# Designing a minibinder against METTL21A

The target was METTL21A, a protein N-lysine methyltransferase.

Target sequence: MALVPYDSEGIGIQKFHKPQATYTFANRTIQIHQDWKQLGVAAVVWDAAVVLCTYLETGAFNLQGCSAVELGAGTGLVGIVAALLGAHVTITDRKIALEFLKSNVQANLPLDIQPKAVVKELTWGKNLGTFSPGEFDLILGADIIYLEETFVDLLHTLEHLCSDRAIILLSCRIRYERDHNFLKMLAKHFTVQEVHYDLEKDVHIYKAHRRSHKEDL

Starting minibinder, 71 residues: ERPFEELDDMEKFMVFMKQMLLEELREEGILGPFSAYIDDDKLIVINNKTGKEYTFDIPTSLEEVKREILQ

Computed backbone of the complex, before any changes:
Amino acid sequence: MALVPYDSEGIGIQKFHKPQATYTFANRTIQIHQDWKQLGVAAVVWDAAVVLCTYLETGAFNLQGCSAVELGAGTGLVGIVAALLGAHVTITDRKIALEFLKSNVQANLPLDIQPKAVVKELTWGKNLGTFSPGEFDLILGADIIYLEETFVDLLHTLEHLCSDRAIILLSCRIRYERDHNFLKMLAKHFTVQEVHYDLEKDVHIYKAHRRSHKEDL
Amino acid sequence: ERPFEELDDMEKFMVFMKQMLLEELREEGILGPFSAYIDDDKLIVINNKTGKEYTFDIPTSLEEVKREILQ
């Protein structure tokens, strides 16, 4: 056993090298293309995405007919699974990632489900006018709170996109003090609670919704 | 230090990226005309002819690095 992180096979480093990652969700085999050379973090599947997909599959939320958006979609795994579970999903990332994202989405959705999934550009805090305020009742984000410089823009994006009844689901690994800082920022504007913890992958799922005049804290 | 198996997926990706960026720059024939090294979480690239220095925060992508240094 190597004591240094050198790996050719069978260790976690190889998962990023694979051109495809294969999953089973919603009774379908999903084959996600990965491409770290072209798009870095946006082009590999993260554990937080897998955990969120597993959580959605439990049926804790009825996705059928739900108007959903995925923020920072990366490979598109979460958005694909949400669409397979019946949501009408807008799957978003920055412009440079859109063609990669579109190819993964199109490759993994049956023709009758493909109209339920739209890939669209969204740079947090920018060009929000291309989305109607309160357009979505479900906001999905897997491992999107890792860059502190994006936190204010992300919060503004959530404020714009959320309907009055919206539920935000964020899956994340909390690694540093700054990761907690986003959750503290979010809690000033939304009611936030942890609804799931995956012990094996050390991934948390937080649920957030708008405060109403009835939810006095 | 901590064994690789105890690292989370981002920490593992950082290790992977730091290792693979230099290897791929070498395989592309970029190391020679350019020098490159890792300093903390940054990739430093130097044009050996002009002395121009480029800095990239890791993680990045191979194509982003190439686009900046070969324009």

The site included a largely nonpolar surface around target I13, F16, W36, V41 and W46, bordered by the basic residues K37, R173 and R175. The binder laid its first helix across it, with further contacts from loops and the start of its second helix.

All structures and outcomes here are predictions from a structural model, unverified by measurement. Each candidate carried one replacement in the binder and was compared with the baseline, the best design up to that point.

## 1. D8M

With D8M made, binding was predicted to be far poorer. Binder D8, in the loop before the first helix, had formed salt bridges with target R173 and R175. Methionine has no charge to offer these arginines, which may explain why the candidate could not be placed reliably on the target. D8 stayed.

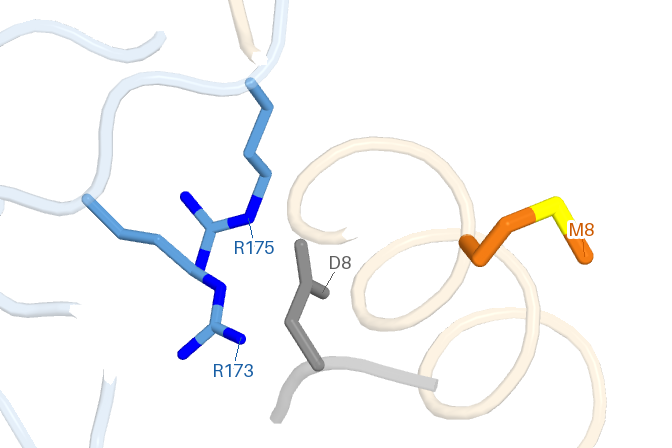
D8M beside target R173 and R175, overlaid on the earlier pose, with the old side chain gray, the new one orange and target residues blue. Here and below, any dashes link polar atoms that lie close in one sampled model; a bond that most other predictions lack is treated as absent in the text.

## 2. F16I

Introduced into the baseline, F16I produced a predicted loss in binding. Binder F16, on the first helix, had rested against target I13, F16, H17 and W36. The candidate's binding geometry was uncertain, but a shorter, beta-branched side chain plausibly covered this ring-rich patch less well. Phenylalanine was kept.

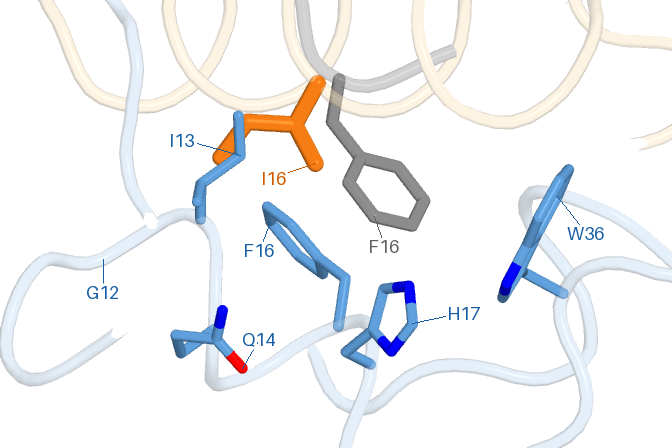
F16I overlaid on the earlier pose, near target I13, F16, H17 and W36.

## 3. F16Y

With F16Y applied, modelled binding was reduced. Tyrosine preserved the ring that had faced target I13, F16, H17 and W36, yet no dependable complex emerged. Its added hydroxyl may have lacked room or a hydrogen-bond partner. The baseline was unchanged.

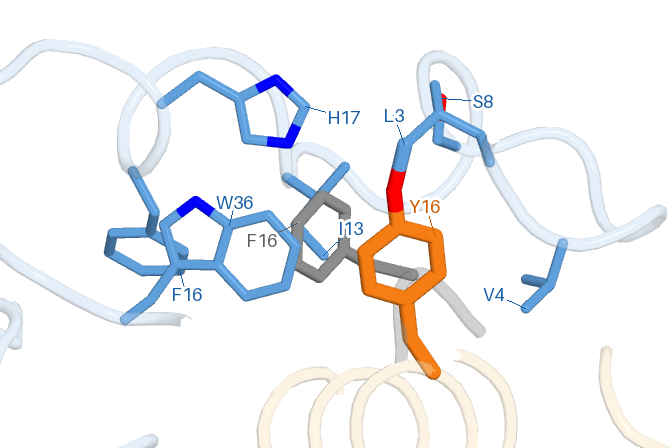
F16Y with target residues including I13, F16, H17 and W36.

## 4. M10F

M10F was flagged as probably far tighter than the baseline in the prediction. Binder M10, early in the first helix, had touched target W46 and R175, and phenylalanine kept the same partners. The gain may therefore have come from fit: a flat, rigid ring suits indole and guanidinium groups, and gives up less flexibility on binding than methionine does. M10F was carried forward into the new baseline.

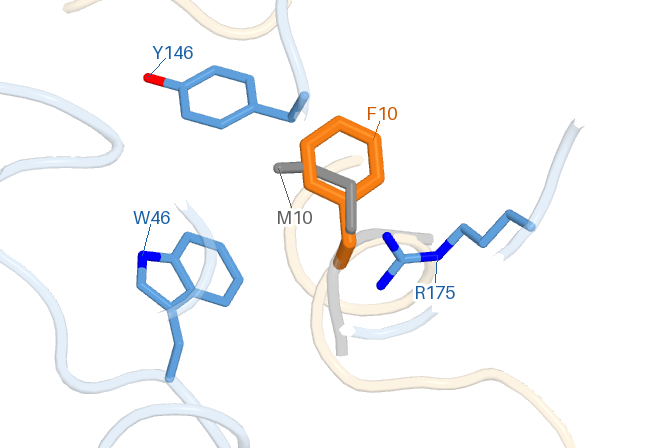
M10F with target W46, Y146 and R175.

## 5. G32E

With G32E made, binding was expected to be much poorer. Neither residue at this binder loop position touched the target consistently, but the binder shifted. Its D41 gained a salt bridge to target R178 and its I58 met target V41 and Y146, while its E24 and P59 lost their packing against target W36 and V41, respectively.

These contacts did not explain the loss. Glycine permits backbone angles that other residues resist, so the loop may have depended on it. G32 was retained.

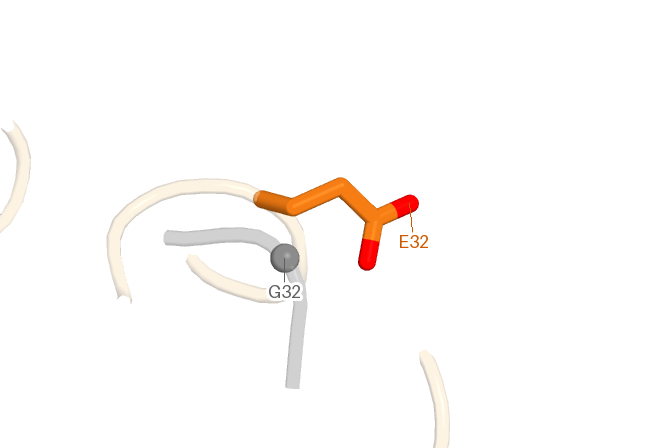
G32E, with the old binder overlaid on the new pose and no target residue near enough to draw.

## 6. F16L

Introduced into the baseline, F16L produced a large computed loss in binding. The binder no longer had a well-defined position on the target. Leucine is hydrophobic and comfortable in helices, which suggested that the patch formed by target I13, F16, H17 and W36 needed the shape of the phenyl ring as well as its nonpolar character. The replacement was dropped.

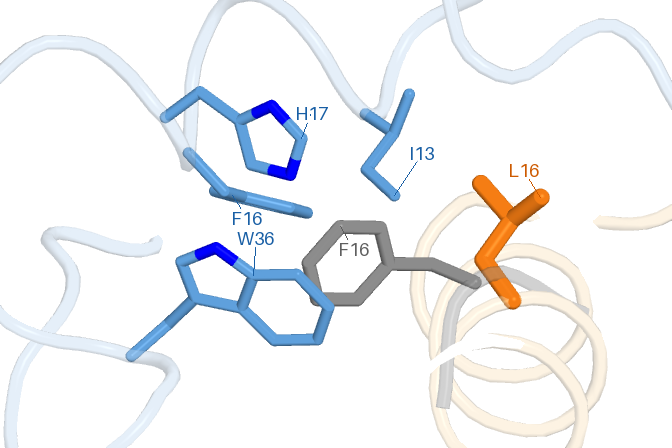
F16L with target I13, F16, H17 and W36.

## 7. F13S

With F13S applied, predicted binding was sharply reduced. Binder F13, on the first helix, had nestled among target F16, W36, V41, V44 and W46. Small, polar serine would presumably leave that hydrophobic space unfilled, although the candidate's placement was too uncertain to show this. F13 stayed.

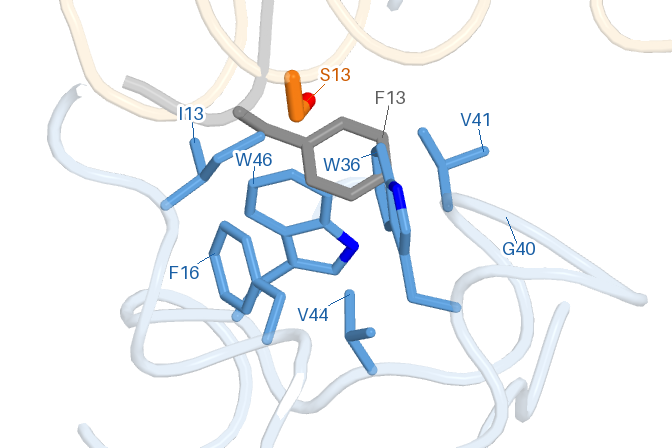
F13S with target residues including F16, W36, V41, V44 and W46.

## 8. E24S

E24S came out as probably indistinguishable from the baseline in modelled binding. Binder E24, late in the first helix, had leaned on target W36 and K37 and formed a salt bridge with the lysine, whereas serine only grazed them. The bridge apparently contributed little, as often happens where water competes for charged groups. With no advantage to the change, E24 was kept.

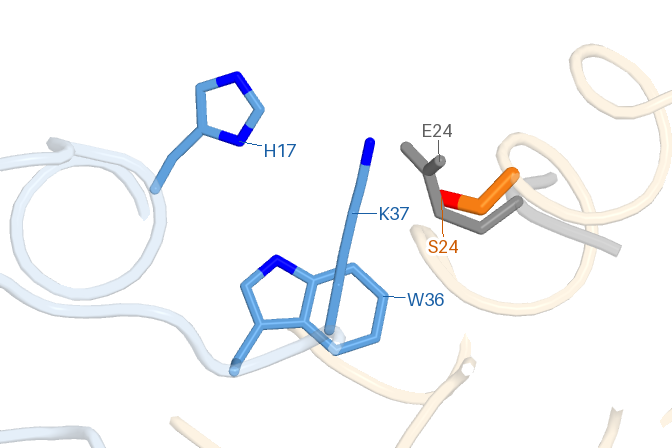
E24S with target H17, W36 and K37.

## 9. F10Y

With F10Y made, binding was predicted to be poorer. Tyrosine still lay against target W46 and R175, and binder L21 even gained contact with target W36, so the contacts alone did not account for the result. One possibility was that the hydroxyl lost access to water without gaining a hydrogen bond. F10 remained.

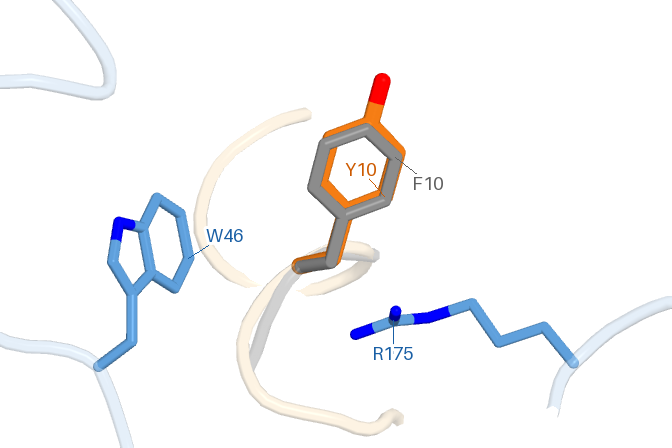
F10Y with target W46 and R175.

## 10. F16R

Introduced into the baseline, F16R produced a large predicted loss in binding. No trustworthy arrangement of the complex was found. Arginine would bring a positive charge where the phenyl ring had met target I13, F16, H17 and W36, and burying it in such mostly nonpolar surroundings was probably costly. The baseline stood.

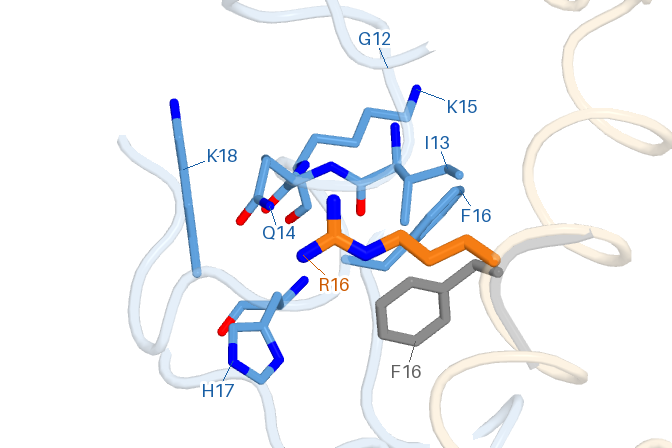
F16R overlaid on the earlier pose, near target I13, K15, F16 and H17.

## 11. D8L

With D8L applied, computed binding was greatly reduced, and the binder's placement became uncertain. Like methionine, leucine could not reproduce the salt bridges from binder D8 to target R173 and R175. Together the two candidates suggested that this charge pairing mattered much more than the one at binder E24. D8 was retained.

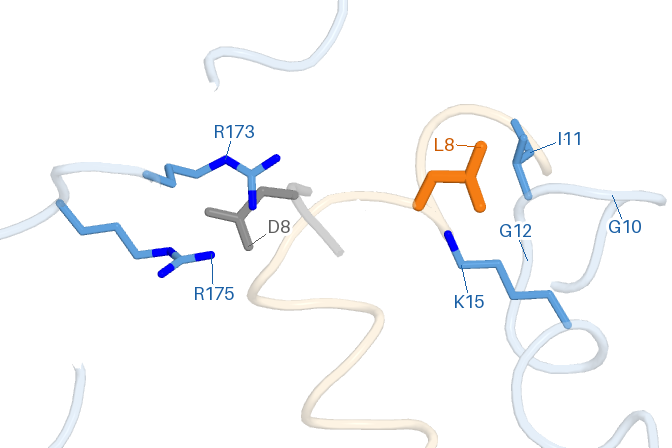
D8L overlaid on the earlier pose, with target residues including K15, R173 and R175.

## 12. F16W

F16W was flagged as probably far looser than the baseline in the prediction. Tryptophan kept contact with target I13, H17 and W36 but lost target F16, and the binder moved. Binder D8 lost its packing and salt bridge with target R173, and binder F4 left target G12. New packing of binder D8, D9 and F10 against target R175, R173 and Y146, respectively, evidently did not compensate.

The larger ring seemed to fit only by displacing other parts of the interface. Phenylalanine stayed.

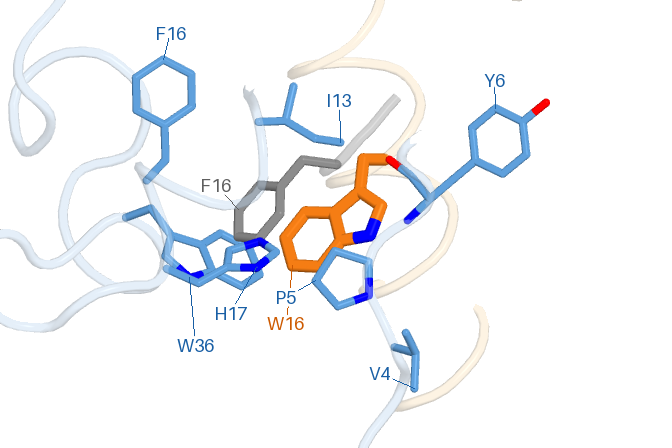
F16W with target residues including Y6, I13, F16, H17 and W36.

## 13. M20W

With M20W made, binding was expected to be far poorer. Binder M20, one helical turn beyond position 16, had rested on target W36. The candidate gave no reliable complex to inspect, but a bulky, rigid indole may have been unable to settle where flexible methionine had. It was not adopted.

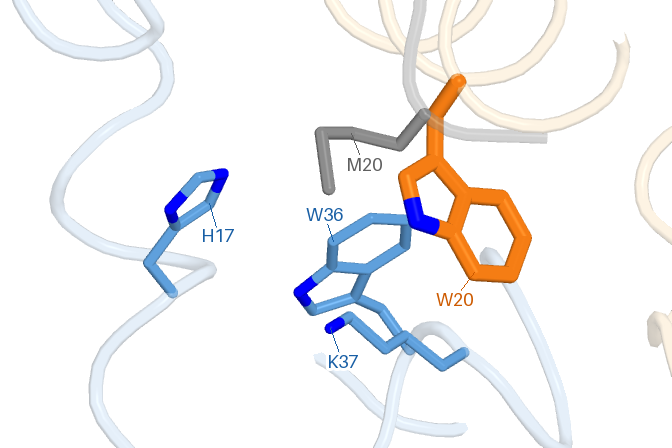
M20W with target H17, W36 and K37.

## 14. M20D

Introduced into the baseline, M20D produced a steep loss in modelled binding, again without a well-defined complex. Aspartate is short, charged and unfavorable within helices, so it was probably a poor substitute for methionine against target W36. Taken with M20W, this pointed to a need for a nonpolar side chain of moderate size. M20 was kept.

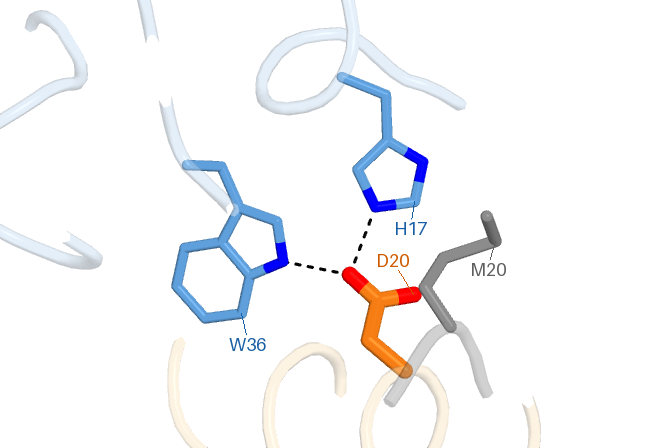
M20D with target H17 and W36.

## 15. K12Q

With K12Q applied, predicted binding was enhanced. Binder K12, on the first helix, had only brushed target F16. Glutamine packed against that ring and hydrogen-bonded to target K15, plausibly exchanging repulsion between lysines for a favorable polar contact. Binder F4, E5 and L7 also gained contacts with target D7, I11 and P5, respectively. K12Q was carried forward.

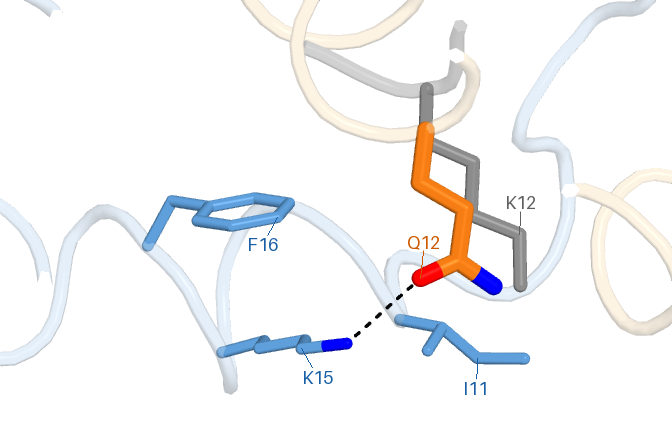
K12Q with target I11, K15 and F16.

## The resulting design

The best design combined M10F+K12Q. It was predicted to bind far better than the starting design, and its interface was modelled with confidence.

Final sequence: ERPFEELDDFEQFMVFMKQMLLEELREEGILGPFSAYIDDDKLIVINNKTGKEYTFDIPTSLEEVKREILQ

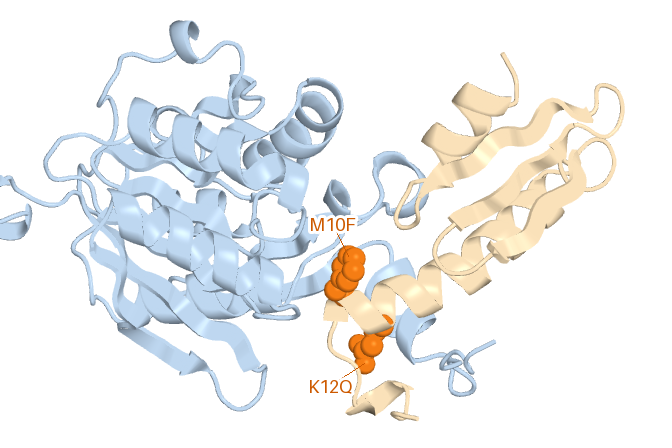
The final complex, with the target pale blue, the binder pale orange and the side chains of M10F+K12Q as orange spheres.

## What this target wanted from a binder

The predictions favored a helix presenting phenylalanines at binder positions 10, 13 and 16. F10 lay against target W46 and R175, F13 sat among the target's aromatic residues and valines, and binder F16 covered target I13, F16, H17 and W36. Position 16 looked especially selective, since aliphatic, charged and larger aromatic replacements all fared worse. Methionine at position 20 extended this nonpolar face over target W36.

Around that core, the predictions favored an acidic residue at binder position 8, facing target R173 and R175, and neutral, polar glutamine at position 12, beside target K15. Position 24 tolerated losing its salt bridge. Binder residues 61 to 63 hydrogen-bonded to the backbone of target K37 and Q38, although their contribution was not tested.

The predictions argued against hydrophobic replacements at binder position 8, a hydroxyl on the ring at 10 or 16, a small polar residue at 13, and great bulk or negative charge at 20. They also favored keeping glycine over glutamate at loop position 32, even though it made no lasting contact with the target.